# A nanobody against the sheet and loop of a DUF4286 protein

The surface covered by this nanobody consists mainly of β-strands, where hydrophobic side chains lie among small polar ones, together with an adjoining polar loop. It belongs to a DUF4286 domain-containing protein from unclassified Flavobacteriaceae.

Target sequence: MILYNITCNVEAAAEKNWLEWVDPQLQEWSKSENLKSTTLLQLKSNSPSDEVIYALQFHIADPDILQKFLTKEEPLIKEEINKKFGESVLHFSSQLQILKEYQ

Starting nanobody: ELQLVESGGGLVQAGGSLTVSCAASGRTSSIVQMGWSRQAPGKERELVAGIEDNGKTVYADTVKGRFTISRDNAKNTLYLQMNSLKPEDTAMYYCAAIVDLPGLDLYVYWGQGTQVTVSG

Computed backbone of the complex, before any changes:
Amino acid sequence: MILYNITCNVEAAAEKNWLEWVDPQLQEWSKSENLKSTTLLQLKSNSPSDEVIYALQFHIADPDILQKFLTKEEPLIKEEINKKFGESVLHFSSQLQILKEYQ
Amino acid sequence: ELQLVESGGGLVQAGGSLTVSCAASGRTSSIVQMGWSRQAPGKERELVAGIEDNGKTVYADTVKGRFTISRDNAKNTLYLQMNSLKPEDTAMYYCAAIVDLPGLDLYVYWGQGTQVTVSG
Repeated sequence: MILYNITCNVEAAAEKNWLEWVDPQLQEWSKSENLKSTTLLQLKSNSPSDEVIYALQFHIADPDILQKFLTKEEPLIKEEINKKFGESVLHFSSQLQILKEYQ
Repeated sequence: ELQLVESGGGLVQAGGSLTVSCAASGRTSSIVQMGWSRQAPGKERELVAGIEDNGKTVYADTVKGRFTISRDNAKNTLYLQMNSLKPEDTAMYYCAAIVDLPGLDLYVYWGQGTQVTVSG
């Protein structure tokens, strides 16, 4: 399983509008056949900071499905964030492979 | 157990250049993203630049074209080359690393910062 992660640095003044907007957006995006699930996280840190950091996580079954997501859906997701928030939300992405889960 | 140590800050004249660096040590294999933020006196900390695993970079508009983020994976060191410095760039510059914790939990480690002062 692949985790596609979008880290979002949200200006404090924009945070309320961000949360109100992103919650229904993630619900709508989660309906995609290319996604197993979506997760919204707020990141904790080792020290206090005014910077508010969120992660949008997209759970994807395999590399072939990931390529479909990257081609068709991911650019639209980033475009919607940029359109709504511009510089108030700066974002950047990473891919993680889930090797093992332990219980 | 991850440690981030910034260095290279100092006093520089407006129009000048400066490179700050961040050496990462300890459990560096859990780092998924790195970046630079800054905090000026009386202001909130703001993202300056970030770098993705694939090398793609993100910059705040206020520094685009003047600042360049880069990473030396062999040395586990992040750099910020700052050109055409302005008095408005005066701030404490912090290195940040986002790490993957067990259970797909993400965590931000901050360094202690390095002061950059641009006189004018």

Numbering is sequential along each chain and follows no antibody scheme. The binder's CDR1 and CDR2 meet the target strand running from L90 to L96. CDR3 reaches across the sheet and follows the target from L43 into the loop at K44, S45 and N46.

All structures and effects described here are computed predictions, and none has been confirmed by experiment. Each mutant is compared with the parent sequence, meaning the best design up to that point.

## The sheet face and the neighboring loop

Binder D100, in CDR3, only grazes target L96. The replacement D100A is expected to help, and it enters the parent sequence. Alanine makes no lasting contact, but the backbone of binder L104 gains a hydrogen bond to target Q57. Removing a charge beside a hydrophobic patch may let CDR3 settle more comfortably.

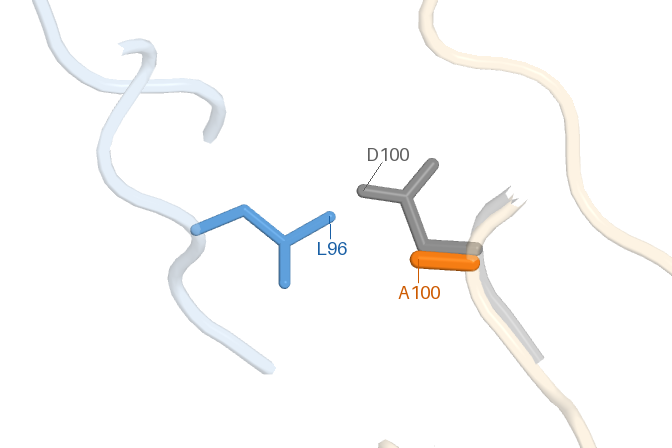
D100A beside target L96, with the old side chain gray, the new one orange and the target blue. Only one of the repeated predictions is pictured each time, with dashes for its possible hydrogen bonds; only those that persist from model to model count as bonds in the text.

The next mutant combines Q33P and L104P. Binder Q33 hydrogen-bonds to target T7 and the backbone of F92 and S93, while binder L104 rests on target I98 and bonds through its backbone to Q57. The pair is computed to be strongly unfavorable, and no reliable bound arrangement emerges. Proline restricts the backbone and removes its amide hydrogen, which one of these sites may not tolerate.

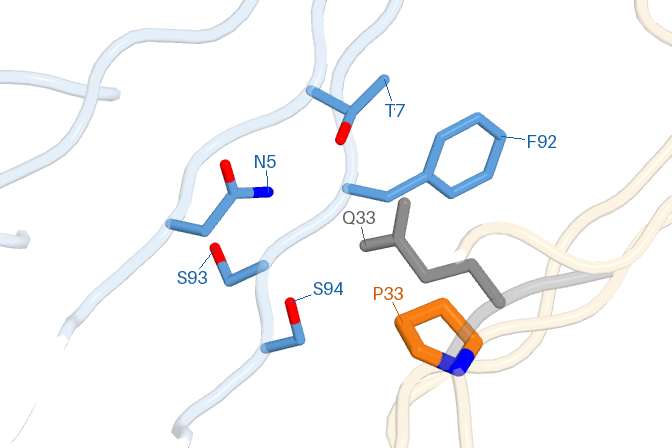
Q33P with target N5, T7, F92, S93 and S94.

Y107S and V108N alter neighbors in CDR3. The tyrosine lies along target K44, S45 and N46, and the valine touches target L43, S45 and I53 while pairing its backbone with K44 and N46. These replacements are expected to hurt badly. The complex cannot be modelled with confidence, perhaps because small polar groups replace both a ring and a hydrophobic contact.

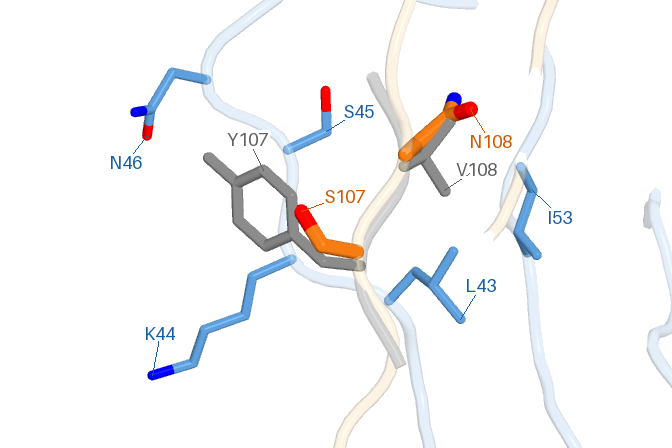
Y107S and V108N with target L43, K44, S45, N46 and I53.

Q33I and Y107F each remove a group that hydrogen-bonds to target backbone, at F92 and S93 for the glutamine and at S45 and N46 for the tyrosine. This mutant is computed to be strongly favorable, and both replacements are carried forward. Binder I33 sits against target F92, and F107 still covers target K44 through N46. Binder A100 takes over from V32 at target L96, and binder W110 touches target S49. Nonpolar packing seems to make up for the lost bonds, although neither replacement can be credited alone.

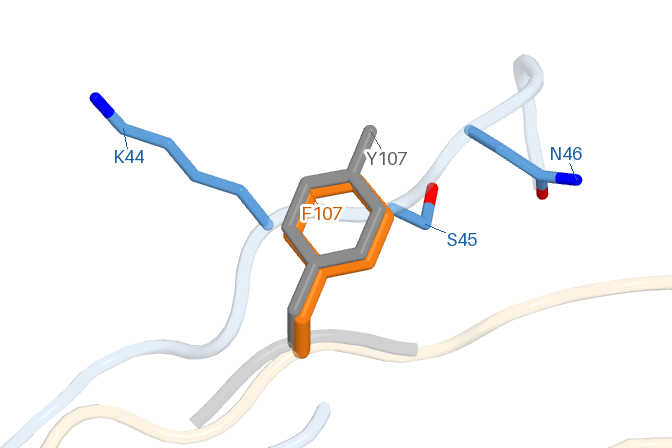
Y107F against target K44, S45 and N46.

## CDR2, CDR1 and the strand around target F92

Binder E52 contacts target F92 and S93 and hydrogen-bonds to the S93 backbone. E52D is paired with F107R, which replaces the ring on the target loop. Together they are expected to hurt greatly, and the binder's placement becomes uncertain. Aspartate may be too short to reach the strand, and arginine would bring a positive charge near target K44.

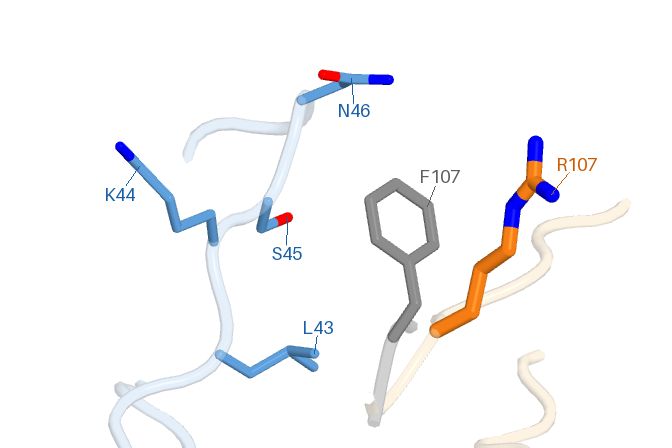
F107R with target L43, K44, S45 and N46.

E52N changes that same contact with target F92 and S93 on its own. It is computed to be highly unfavorable, with no dependable model of the complex. Asparagine is both shorter than glutamate and uncharged, so reach, charge or both probably matter here.

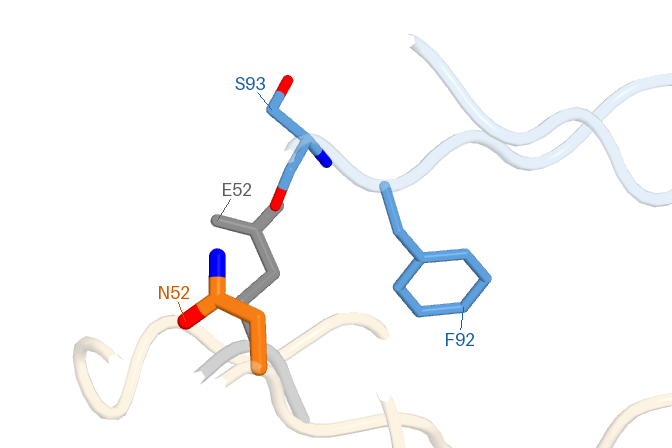
E52N, laid onto the parent's pose, beside target F92 and S93.

V58T alters a CDR2 residue touching target L90 and F92, and its partner L106I alters a CDR3 residue touching target L43. The computed effect is very unfavorable, leaving no trustworthy pose to inspect. Threonine would put a hydroxyl against a nonpolar patch, while isoleucine moves a branch next to the backbone, and either could disturb a close fit.

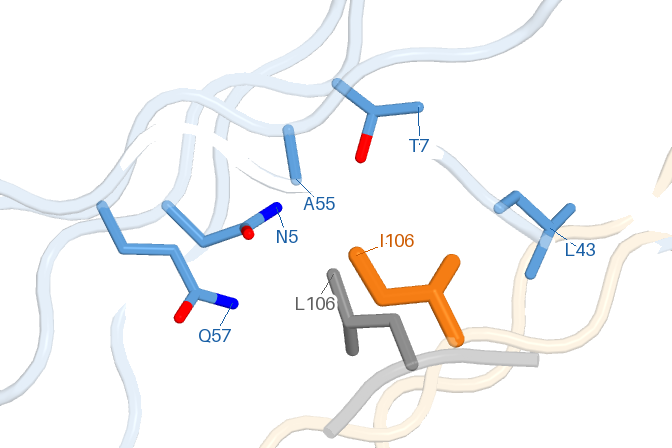
L106I among target N5, T7, L43, A55 and Q57.

In CDR1, V32L lengthens a side chain that touches target S94. This replacement is expected to help and joins the parent sequence. Leucine keeps that contact and also reaches target L96, so its extra length probably fills space that valine leaves open.

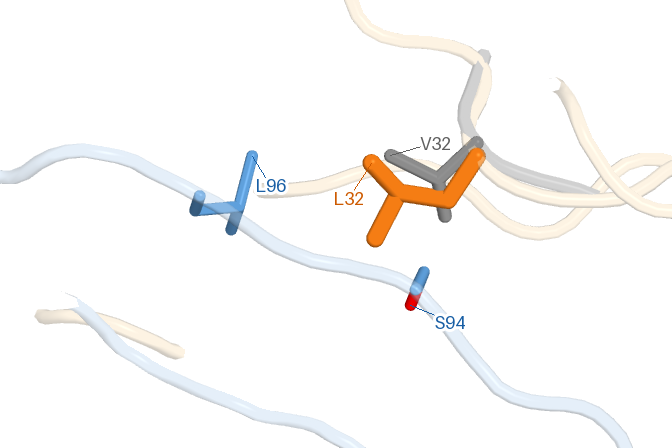
V32L beside target S94 and L96.

## CDR3 between target I98 and the loop

L104P now appears alone, replacing a leucine that touches target L3 and I98 and bonds through its backbone to Q57. Its effect is computed to be about neutral, and the parent sequence is retained. Proline gives up the side-chain contacts but preserves the hydrogen bond. This tolerance suggests that Q33P was the damaging half of the earlier proline pair, although the parent has changed since then.

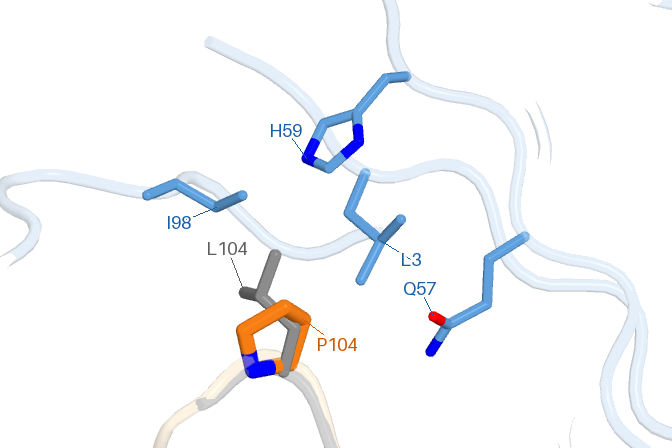
L104P with target L3, Q57, H59 and I98.

E52M removes the carboxylate at target S93, while V108A trims the side chain lying among target L43, S45 and I53. This combination is expected to hurt severely. No convincing complex is predicted. Methionine has length but cannot reproduce glutamate's hydrogen bonding, and alanine may leave a gap.

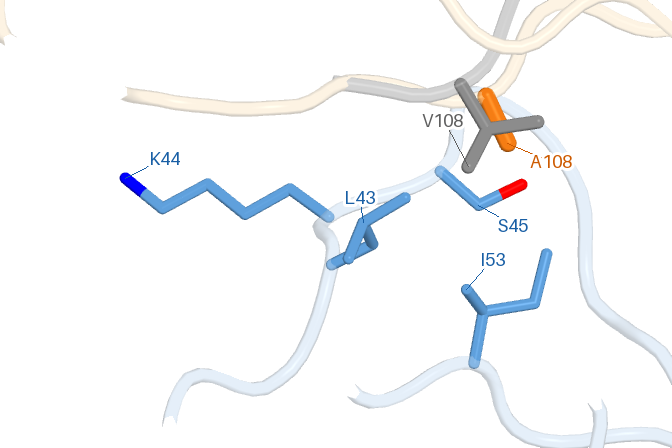
V108A with target L43, K44, S45 and I53.

F107N exchanges the ring on target K44, S45 and N46 for a small amide. The mutant is computed to be strongly unfavorable. Asparagine retains only the K44 contact, and a new hydrogen bond from binder W110 to target S45 does not compensate. The loop appears to prefer a broad surface to lie against.

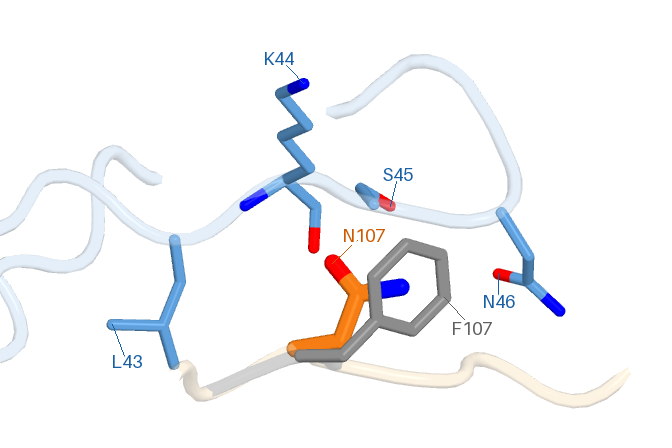
F107N with target L43, K44, S45 and N46.

L104M and F107Q replace the leucine on target L3 and I98 and the ring on the target loop. They are expected to hurt. Methionine keeps leucine's contacts and adds target H59, whereas glutamine merely brushes L43 through N46. Lost packing at binder position 107 is the likelier cause, although the two effects are not separated.

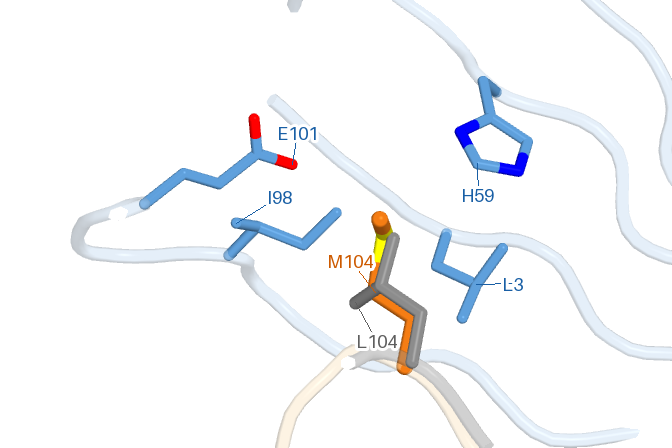
L104M among target L3, H59, I98 and E101.

E52A and F107G cut back the side chains that meet target F92 and S93 and the target loop, respectively. The outcome is computed to be very unfavorable, and the binder finds no well-defined position. Weakening two separate parts of the interface at once is a plausible explanation.

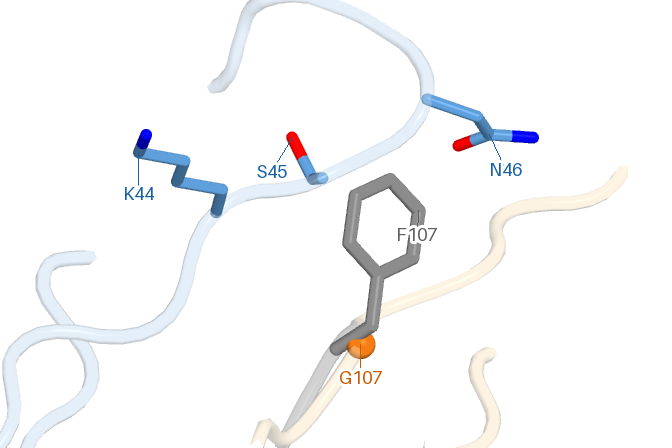
F107G, laid onto the parent's pose, with target K44, S45 and N46.

F107G alone removes the ring from target K44 through N46 while leaving binder E52 intact. It is expected to hurt, though less than the preceding pair, which again points to a role for E52. Glycine scarcely reaches target L43, but binder L106 gains contact with target N5, and binder W110 bonds to target S45. Loss of the ring probably accounts for the cost, but the contacts do not explain why glycine fares better than asparagine.

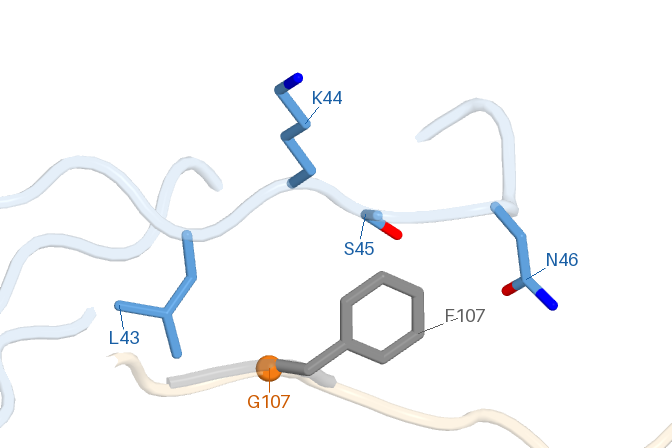
F107G with target L43, K44, S45 and N46.

A100P and L104F change the alanine on target L96 and the leucine on target L3 and I98. The pair is computed to be favorable and becomes part of the parent sequence. Proline stays on L96, while phenylalanine spans target L3, H59, I98 and E101 and keeps the backbone bond to Q57. Binder V108 loses touch with target I53. The ring may cover the sheet more fully and proline may steady CDR3, but their separate contributions are unknown.

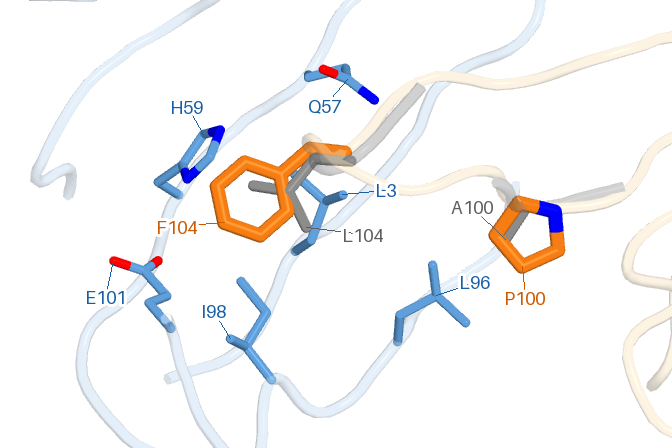
A100P and L104F with target L3, Q57, H59, L96, I98 and E101.

F104G and F107E remove the ring on the patch around target I98 and the ring on the target loop. This mutant is expected to hurt. Glycine keeps only the bond to target Q57, and glutamate touches target K44 and S45 but not N46. Elsewhere, binder L32 and P100 lose target S94 and L96, respectively, and binder V108 trades target L43 for I53. New hydrogen bonds from binder L106 and W110 to the loop apparently cannot offset the lost packing.

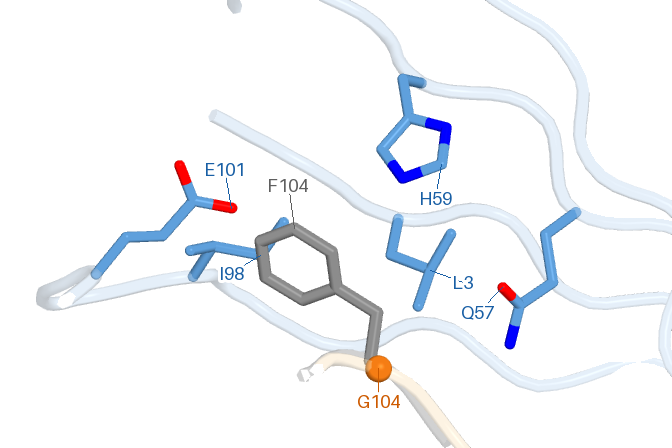
F104G with target L3, Q57, H59, I98 and E101.

## The contacts around target L43

Binder I98 and L106 both lean on target L43, and L106 also meets target N5. Making the replacements I98T and L106I is computed to be highly unfavorable, and no reliable pose results. Threonine may weaken this hydrophobic cluster. L106I is also suspect, since both mutants containing it fare poorly, but neither isolates it.

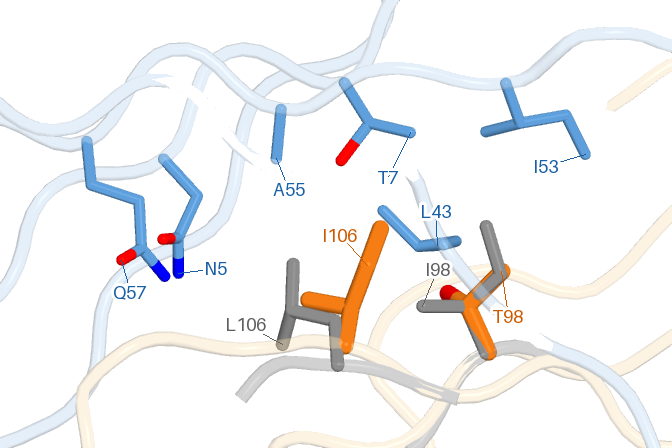
I98T and L106I, laid onto the parent's pose, with target N5, T7, L43, I53, A55 and Q57.

I98K changes the same binder contact with target L43, and F107L puts an aliphatic side chain in place of the ring on the loop. The two are expected to hurt greatly, with the bound geometry left unresolved. Lysine may bury a charge, and leucine may lack the flat surface that suits the loop.

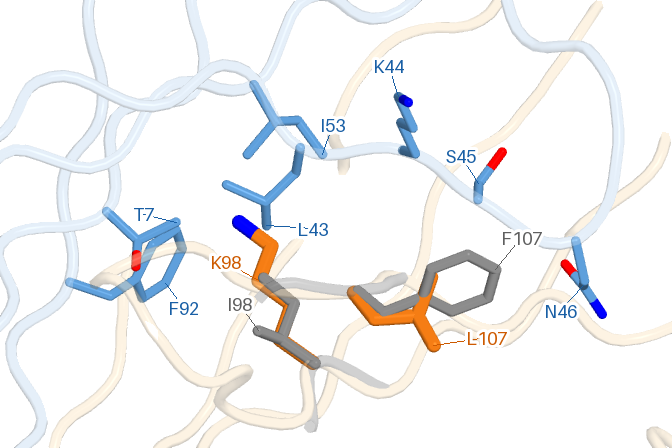
I98K and F107L, laid onto the parent's pose, with target T7, L43 through N46, I53 and F92.

E52A removes the side chain bonded to target S93, and V108L enlarges the one touching target L43 and S45. This mutant is computed to be strongly unfavorable. No credible complex emerges. Losing glutamate could be explanation enough, so whether leucine fits at binder position 108 remains open.

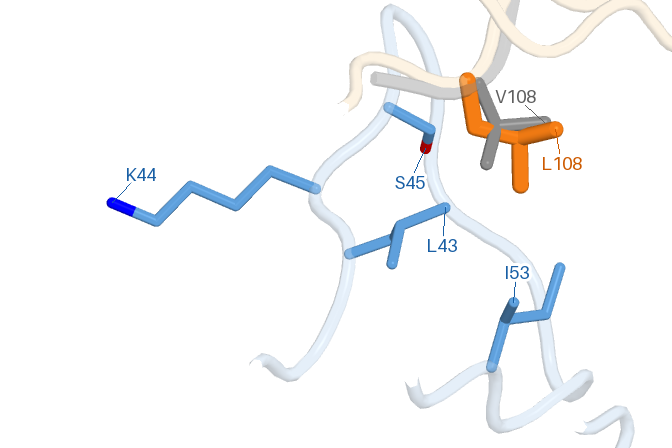
V108L, laid onto the parent's pose, with target L43, K44, S45 and I53.

## The interface as a whole

The best design of the series differs from the start by V32L, Q33I, D100P, L104F and Y107F. It is computed to be far more favorable than the starting nanobody, and its interface is predicted with confidence.

Final sequence: ELQLVESGGGLVQAGGSLTVSCAASGRTSSILIMGWSRQAPGKERELVAGIEDNGKTVYADTVKGRFTISRDNAKNTLYLQMNSLKPEDTAMYYCAAIVPLPGFDLFVYWGQGTQVTVSG

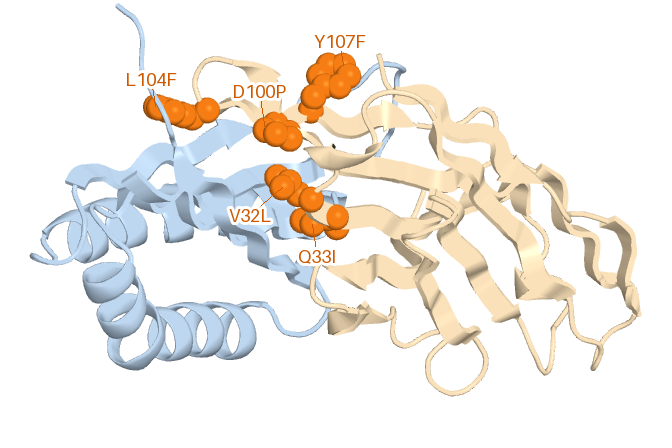
The final complex, with the target pale blue, the binder pale orange and the side chains that differ from the start shown as orange spheres.

The predictions favor a binder that covers the target's sheet with nonpolar side chains. Leucine at binder position 32 reaches target S94 and L96. Isoleucine at 33 on target F92, proline at 100 on target L96 and phenylalanine at 104 near target I98 all belong to favorable pairs, although position 104 also tolerates proline.

The clearest preferences are for glutamate at binder position 52, which bonds to the backbone of target S93, and for an aromatic ring at 107, which lies along target K44 through N46. Shortening or neutralizing the first is best avoided, as is exchanging the second for glycine or a nonaromatic polar residue. On the weaker evidence of paired replacements, the predictions also favor avoiding proline at 33 and keeping binder V58, I98, L106 and V108 hydrophobic and unchanged in shape, with the V108 backbone paired to the target loop.